A phenylalanine on a surface loop marked the binding site on this target, an N-acetyltransferase domain-containing protein from Nitrosotalea. The site also took in a strand near the N-terminus, the loop following it and nearby helices. The binder was an antibody Fv.

Target sequence: MRISYDINSNVKSSELAALFKNSGIRRPTNMGRIGKMITNSNLIISARKNGKLVGILRALSDFSYACYVSDLAVDRKYQDKGIGKELVKLVRKALGGNVMILLLSSKEADAFYPHVGFEKAENAWRLPRKK

Starting design: VH: EVQLQESGPSLVKPSQTLSLTCSVTGDSSLSIHWNWIRKFPGNKLEYMGYIFGEEFPKYNPSLKSRISITRDTSKNQYYLQLNSVTTEDTATYYCARLLGRDYKSYWGQGTTLTVSS VL: DVLMTQTPLSLPVSLGDQASISCRSSQSLLDDKGNNLLEWYLQKPGQSPKLLIYKASNRSSGVPDRFSGSGSGTDFTLKISRVEAEDLGVYYCFQSYQRPYTFGAGTKLELK

Backbone model:
């Protein structure tokens, strides 16, 4: 299976919305809001098969100290084929070793992140979205 | 502002590896990707590839596996290697920080490299 | 790859003439935000390329008012209202919509 990875390439709101739906990740469906998420994220790694967006890592980073990964999503048809692991590896390569990478895992992904090198952050606090 | 300057040999023999250095000075705090572009005789420009951050390179497929772009952050330098060169690789080579969020583009002065026996 | 077709390849002018350079892309360069990811560069003899226009129509800092860019999608135009001697050189359009990024073949602006 050949997957092409790229960083900060142009990603359309429509294809990201489709990926969110096809991956089962809970994210907004409004195109304007998705557009803001893309525009204001400075670190996006895309995974494509034959031009189709099949995986994404969308993050915010200062490229010096910290990185927050807001989305890590893989199309259900392509899950368990190493795409998520490769996206994590590539964000570490782009950022280097001096940048902390932080995310919130879903229950479905709790087993995945330790296997790719994450440890639990017991000192994290979240102010929830009010909706 | 950032300044870029290319350095390396001006003459390379066919089948050898071309190696160039780009030295970066000035304020690069708004710069996260670093590019190589070349200009052939006859004025055609070719985008060769970039390195994003510390170790995420991406290359023009036209150069296949001949190209390598790497970076040494401690020296504020990044590098171009092009293997198995032919006379068709004769060009002026530029390093560049292309359009960023400051809406500016910065280019080195260029270095002319001739591939000849 | 996105093919960028520039016309003309050579544009002889007299000083003071209006000049117009066309660039056509093989696919749309318009993103979802309404930005055209198209740039214009000028390379004067003995110099490196200099950014003139970004996002199809915005002048880079320090670029004179006589330069203007227009167009959207696949068809773009650079105009120089009154050519000066310092404007001579080779003009390139450049797309940053899709990797690998690609340049047009260049338009040499030269005196008749």
């Amino acid at each position: 299976m050949r997957i092409s990875y790229d960083i900060n390439s142009n990603v359309k709101s429509s294809e990201l919305a489709a990926l969110f739906k096809n991956s089962g990740i809970r994210r907004p469906t409004n195109m304007g809001r998705i557009g803001k998420m893309i525009t204001n994220s400075n670190l996006i790694i895309s995974a494509r098969k034959n031009g189709k967006l099949v995986g994404i890592l969308r993050a915010l980073s200062d490229f010096s100290y910290a990185c927050y990964v807001s989305d890590l999503a893989v199309d259900r048809k392509y899950q368990d084929k190493g795409i998520g692991k490769e996206l994590v590896k590539l964000v570490r390569k782009a950022l280097g070793g001096n940048v902390m990478i932080l995310l919130l895992s879903s229950k479905e992904a709790d087993a995945f992140y330790p296997h790719v090198g994450f440890e639990k952050a017991e000192n994290a606090w979240r102010l929830p979205r009010k909706k | 502002e950032v300044q870029l300057q290319e350095s390396g040999p001006s003459l390379v023999k066919p089948s050898q590896t071309l190696s160039l250095t780009c030295s970066v000075t000035g304020d690069s705090s708004l710069s996260i990707h670093w590019n190589w572009i070349r200009k052939f005789p006859g004025n055609k420009l070719e985008y060769m590839g970039y390195i994003f951050g510390e170790e995420f390179p991406k290359y023009n497929p036209s150069l296949k596996s001949r190209i390598s772009i790497t970076r040494d952050t401690s020296k504020n330098q990044y590098y171009l290697q092009l293997n198995s060169v032919t006379t068709e690789d004769t060009a002026t080579y530029y390093c560049a920080r292309l359009l960023g969020r400051d809406y500016k583009s910065y280019w080195g002065q260029g270095t002319t490299l001739t591939v000849s026996s | 790859d996105v093919l960028m077709t520039q016309t003309p390849l050579s544009l002889p002018v007299s000083l003071g003439d209006q000049a117009s350079i066309s660039c056509r892309s093989s696919q749309s360069l318009l993103d979802d935000k309404g930005n055209n990811l198209l740039e214009w560069y000028l390379q004067k003899p003995g110099q490196s390329p200099k950014l003139l226009i970004y996002k199809a129509s915005n002048r880079s800092s320090g670029v004179p008012d006589r330069f203007s860019g227009s167009g959207s999608g696949t068809d773009f135009t650079l105009k120089i209202s009154r050519v000066e001697a310092e404007d001579l050189g080779v003009y390139y359009c450049f797309q940053s919509y899709q990797r690998p990024y690609t340049f047009g073949a260049g338009t040499k602006l030269e005196l008749k």

Residues are numbered sequentially along each chain, not by an antibody scheme, and binder residues carry the label VH or VL. Every structure was computed, and every outcome came from a predicted interface score, with no affinity measured. Each trial modified the baseline, meaning the best design up to that point.

## Trial 1: VH 58 and VL 99

Mutating VH Lys58 to Val and VL Arg99 to Met was predicted to diminish binding severely. The lysine had hydrogen-bonded to the backbone of target Tyr5, while the arginine had formed a salt bridge with target Asp6 and a hydrogen bond to the Ile7 backbone. Neither hydrophobic replacement could supply those bonds, a possible cause, though the variant could not be placed reliably on the target. The starting design remained the baseline.

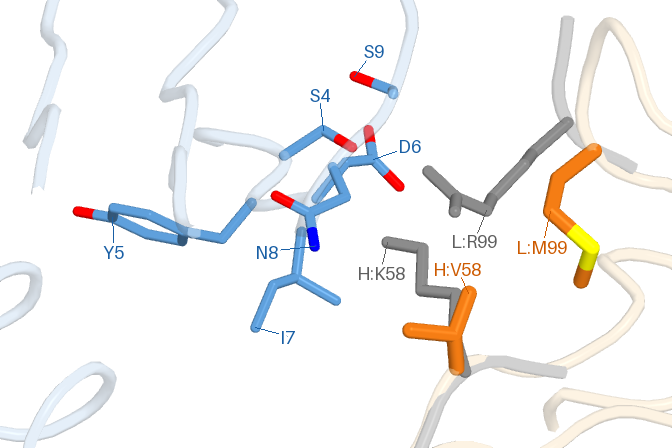
VL Arg99 to Met and VH Lys58 to Val, with old side chains gray, new ones orange and target Ser4 through Ser9 blue. Dashes in these pictures mark polar contacts in a single prediction; a bond that most other predictions lack is treated as absent in the text.

## Trial 2: VH 101 and 102

VH Arg101 to Lys with VH Asp102 to Thr was superior by the score, and both were carried forward. Neither position held a consistent target contact before or after. Elsewhere, VH Leu30 and VH Ser31 replaced VH Ile32 against target Phe63, and VH His33 gained a hydrogen bond to the target Ile7 backbone. These CDR-H3 mutations may have acted indirectly, by repositioning CDR-H1.

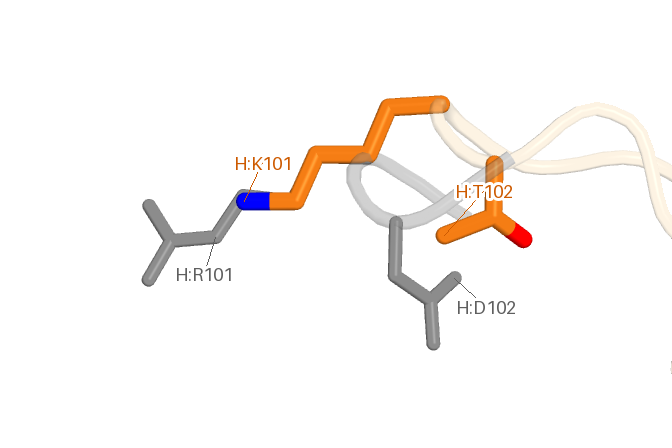
VH Arg101 to Lys and VH Asp102 to Thr, with no target residue near enough to draw.

## Trial 3: VH 54 and VL 99

Together, VH Glu54 to Tyr and VL Arg99 to Ser were predicted to boost binding, and both entered the baseline. The tyrosine kept the backbone hydrogen bond to target Ala94 and the contact with Gly96, and added packing against Leu95, a plausible partner for an aromatic ring. The serine hydrogen-bonded to target Asp6, giving up the arginine's salt bridge and its bond to Ile7. This trial alone could not apportion the gain.

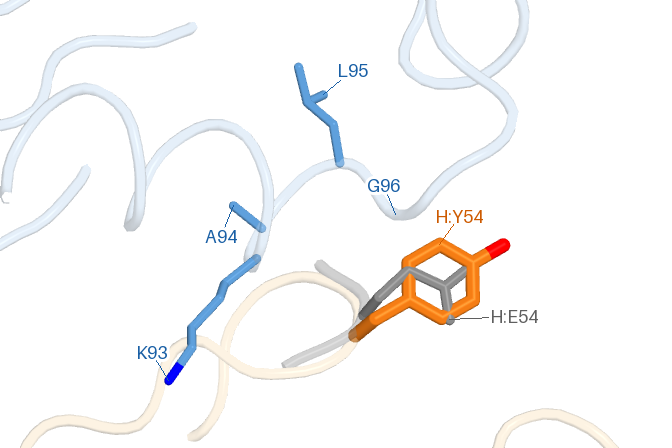
VH Glu54 to Tyr beside target Lys93, Ala94, Leu95 and Gly96.

## Trial 4: VH 53

VH Gly53 to Tyr was predicted to be strongly deleterious and was dropped. The glycine had only grazed target Ala94, and the variant gave no trustworthy model of the complex. A large ring may not have fitted there, or CDR-H2 may have needed glycine's backbone freedom.

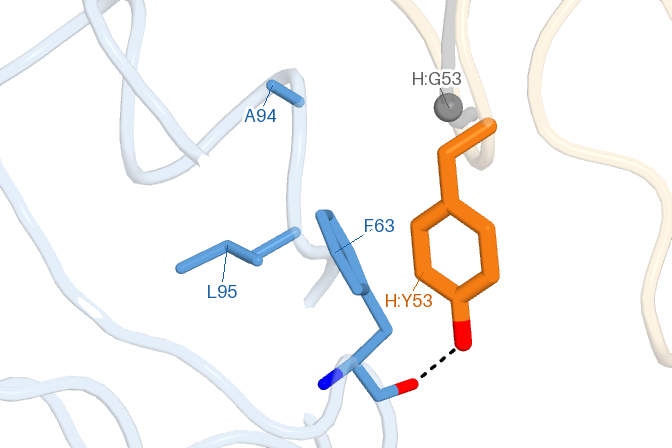
VH Gly53 to Tyr near target Phe63, Ala94 and Leu95.

## Trial 5: VH 58

Changing VH Lys58 to Tyr was predicted to be beneficial, giving a new baseline. The lysine had hydrogen-bonded to target Ser4 and the Tyr5 backbone and rested against Tyr5 and Asp6, whereas the tyrosine merely brushed these residues. VH Phe52 also lost its contact with target Leu43. The contacts did not explain the improvement.

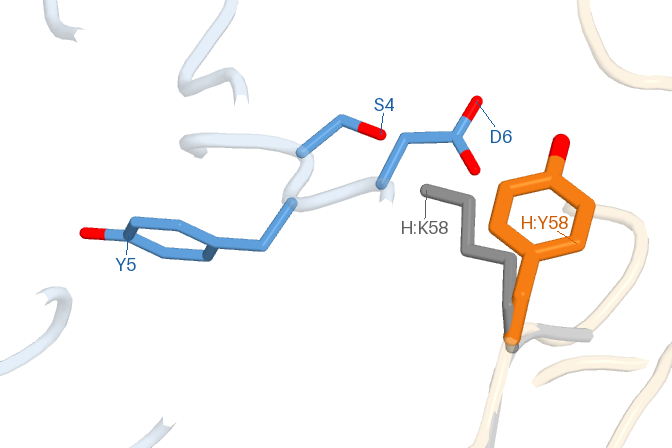
VH Lys58 to Tyr alongside target Ser4, Tyr5 and Asp6.

## Trial 6: VH 52 and VL 37

With VH Phe52 to Leu and VL Leu37 to Thr, the design was far inferior by the score, so the baseline stood. VH Leu52 still met target Ile7, Asn8 and Phe63 but lost Ala94, and VL Thr37 scarcely reached target Asn10, where the leucine had packed. VH Phe56 also lost target Tyr5. New contacts elsewhere with target Phe63 and Asn8 apparently did not offset the thinner packing, but neither mutation could be blamed individually.

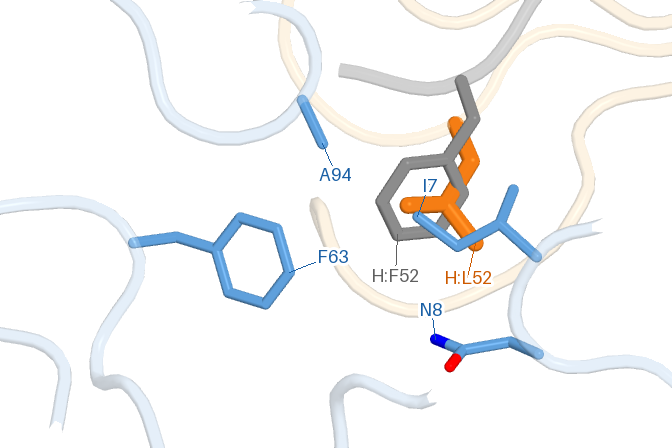
VH Phe52 to Leu among target Ile7, Asn8, Phe63 and Ala94.

## Trial 7: VH 58 and VL 33

VH Tyr58 to Gly plus VL Lys33 to Arg was predicted to diminish binding, and neither was kept. Where the lysine had skimmed target Thr39, the arginine hydrogen-bonded to the Val11 backbone and lay against Gly35. The glycine, however, lost the tyrosine's light touch on the target strand, and VL Tyr97 stopped packing against target Asn10. Those losses, or added flexibility from glycine, may have outweighed the gains.

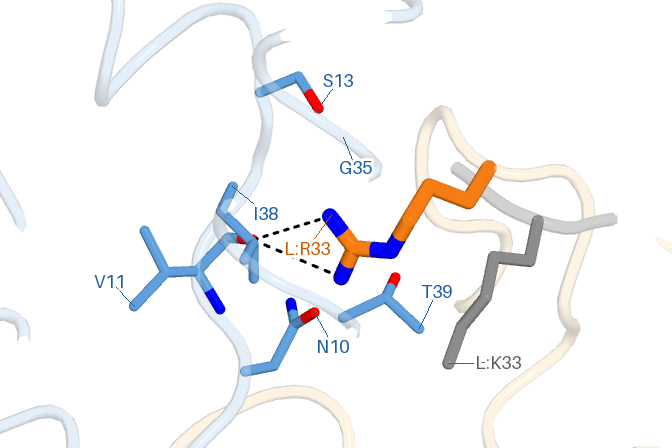
VL Lys33 to Arg with nearby target residues including Val11, Gly35 and Thr39.

## Trial 8: VL 96

VL Ser96 to Thr was predicted to be neutral, leaving the baseline unchanged. Neither residue engaged the target steadily, so the added methyl group probably had little to affect.

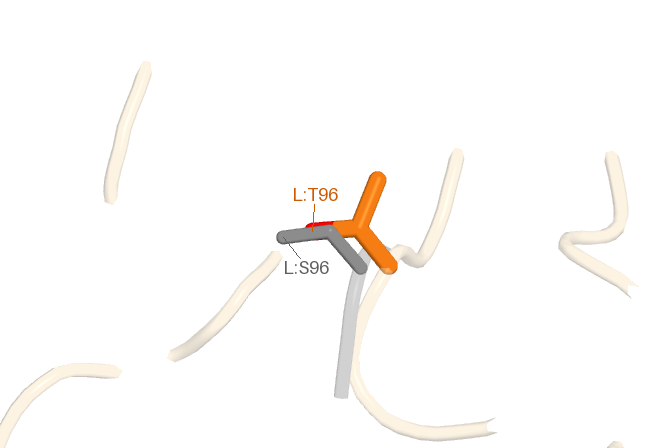
VL Ser96 to Thr, with no target residue within drawing range.

## Trial 9: VH 54 and VL 37

The pairing of VH Tyr54 to Met with VL Leu37 to Pro was inferior by the score and was discarded. Methionine preserved the backbone bond to target Ala94 and the Gly96 contact but, although hydrophobic, did not pack against Leu95. Proline lost the contact with target Asn10 and may also have distorted CDR-L1. Either mutation could have caused the decline.

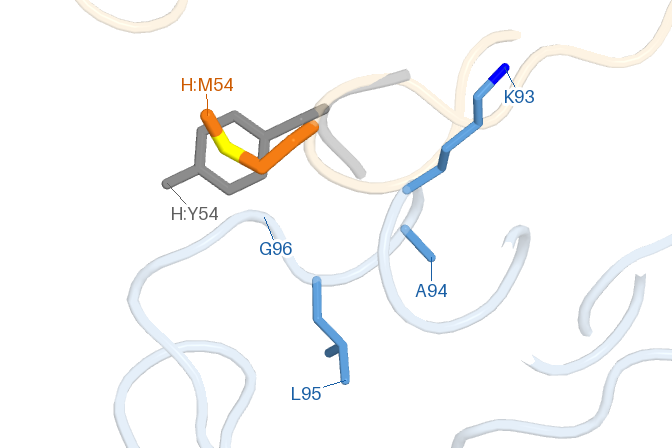
VH Tyr54 to Met next to target Lys93 through Gly96.

## Trial 10: VH 33 and VL 31

For VH His33 to Trp with VL Asp31 to Ser, the prediction was sharply diminished binding, and the baseline held. Tryptophan forfeited the histidine's hydrogen bond to the target Ile7 backbone and only grazed Asn8. VL 31 stayed in marginal contact with target Asn10. VH Phe52 also lost its packing against target Asn8, as did VL Leu37 against Asn10, suggesting that the bulky indole, the lost charge or both had disturbed neighboring residues.

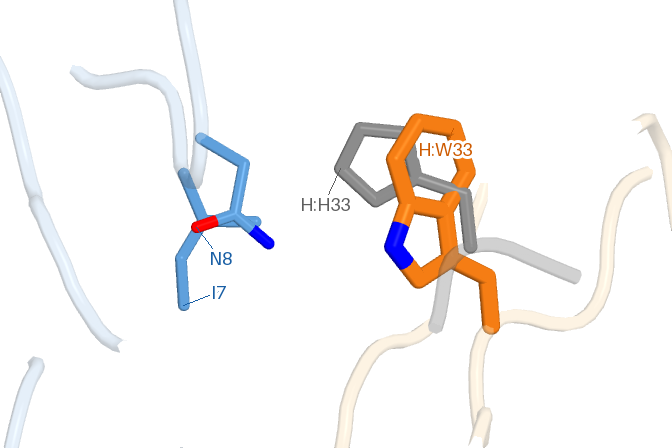
VH His33 to Trp beside target Ile7 and Asn8.

## Trial 11: VH 30

VH Leu30 to Ile came out about level by the score and was not adopted. Isoleucine packed against target Phe63, which leucine had only brushed, but the closer contact brought no clear predicted benefit.

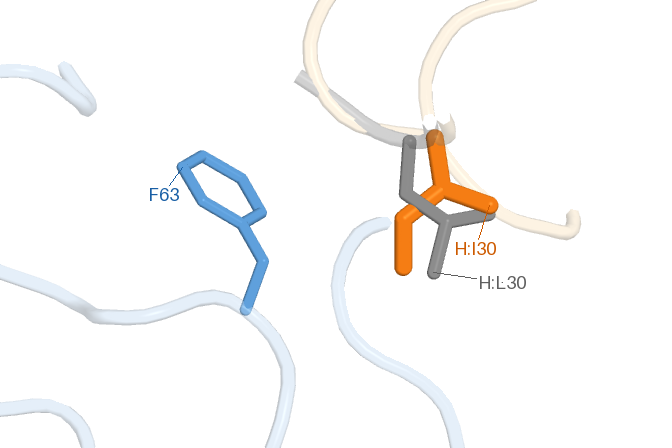
VH Leu30 to Ile next to target Phe63.

## Trial 12: VH 56 and VL 99

Combining VH Phe56 to Trp and VL Ser99 to Glu was predicted to be highly deleterious, and both were rejected. The phenylalanine had nestled among target Tyr5, Asp6, Ile7, Ile45, Leu90 and Ala94, and the serine had hydrogen-bonded to Asp6. Tryptophan may have overfilled the pocket, and glutamate may have repelled Asp6, but no dependable structure emerged to check either idea.

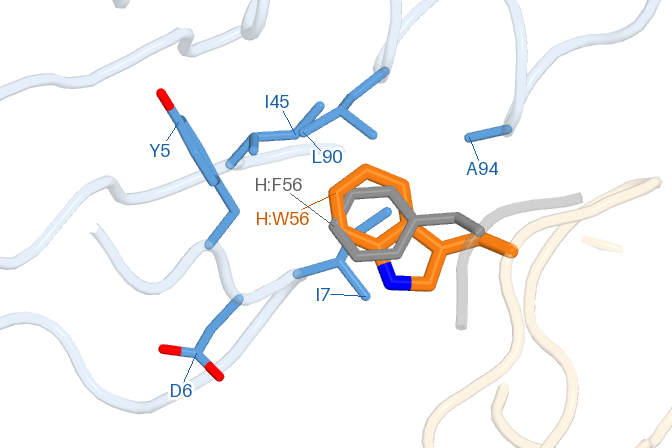
VH Phe56 to Trp among target Tyr5, Asp6, Ile7, Ile45, Leu90 and Ala94.

## Trial 13: VH 54

Reverting VH Tyr54 to Glu was predicted to diminish binding, so tyrosine stayed. The backbone bond to target Ala94 and the Gly96 contact survived, while packing against Leu95 disappeared. This single mutation showed that the tyrosine contributed in its own right, probably through target Leu95, which methionine had also missed.

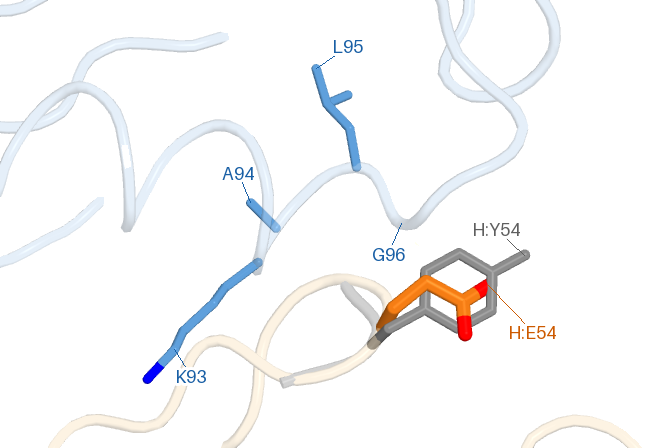
VH Tyr54 to Glu facing target Lys93, Ala94, Leu95 and Gly96.

## Trial 14: VH 56 and VL 31

VH Phe56 to Ile together with VL Asp31 to Leu was greatly inferior by the score and was set aside. Isoleucine retained target Ile7, Leu90 and Ala94 and added Lys93, but lost Tyr5, Asp6 and Ile45. The leucine packed against target Asn10 and Lys12, where aspartate had only skimmed Asn10. Among other shifts, VH Tyr50 lost its packing against target Ile7, and VL Tyr97 against Asn10. An underfilled pocket was a plausible cause, though VL Asp31 had also been replaced in trial 10 and may have mattered too.

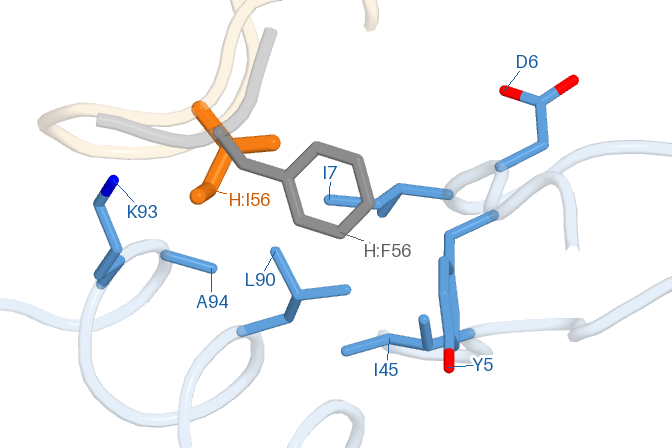
VH Phe56 to Ile amid target residues including Tyr5, Ile7, Ile45, Leu90 and Lys93.

## The resulting design

The best design came from trial 5 and was far superior to the start by the score, with a confidently predicted interface. It carried VH Glu54 to Tyr, VH Lys58 to Tyr, VH Arg101 to Lys, VH Asp102 to Thr and VL Arg99 to Ser.

Final design: VH: EVQLQESGPSLVKPSQTLSLTCSVTGDSSLSIHWNWIRKFPGNKLEYMGYIFGYEFPYYNPSLKSRISITRDTSKNQYYLQLNSVTTEDTATYYCARLLGKTYKSYWGQGTTLTVSS VL: DVLMTQTPLSLPVSLGDQASISCRSSQSLLDDKGNNLLEWYLQKPGQSPKLLIYKASNRSSGVPDRFSGSGSGTDFTLKISRVEAEDLGVYYCFQSYQSPYTFGAGTKLELK

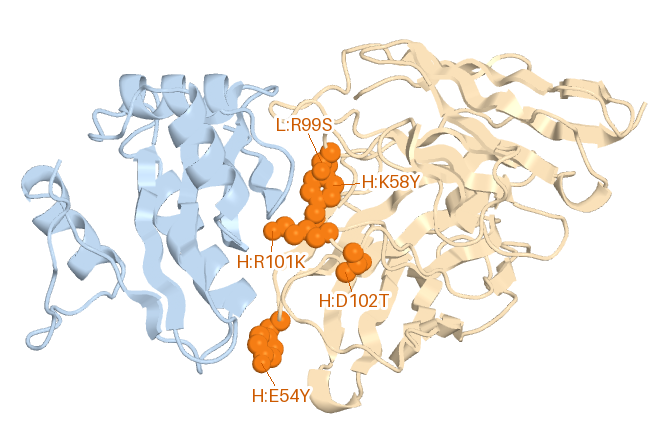
The final complex, with the target pale blue, the binder pale orange and side chains that differ from the start as orange spheres.

## What the predictions favored

The predictions favored an aromatic CDR-H2 at the center of the interface. VH Phe56 filled the largely hydrophobic pocket between the target's strand and helix, VH Phe52 lay against target Ile7, Phe63 and Ala94, and VH Tyr54 reached target Leu95. The backbones of VH 54 and VH 55 bonded to those of target Ala94 and Lys93. Tyrosine was preferred over lysine at VH 58, and VH Lys101 and VH Thr102 helped as a pair, despite little direct contact.

Around this core, the favored design used hydrogen-bonding side chains: VH His33 and VH Tyr50 for the target Ile7 backbone, VH Tyr50 and VL Ser99 for target Asp6, and VL Asp32 for target Lys12 and Ser13. VL Leu37 and VL Tyr97 covered target Asn10.

The clearest thing to avoid was a bulky ring in place of VH Gly53. On the weaker evidence of paired mutations, the predictions also disfavored resizing VH Phe56, shrinking VH Phe52 or VL Leu37, enlarging VH His33, replacing VL Asp31, putting glycine or valine at VH 58, and facing target Asp6 with an acidic or hydrophobic side chain at VL 99.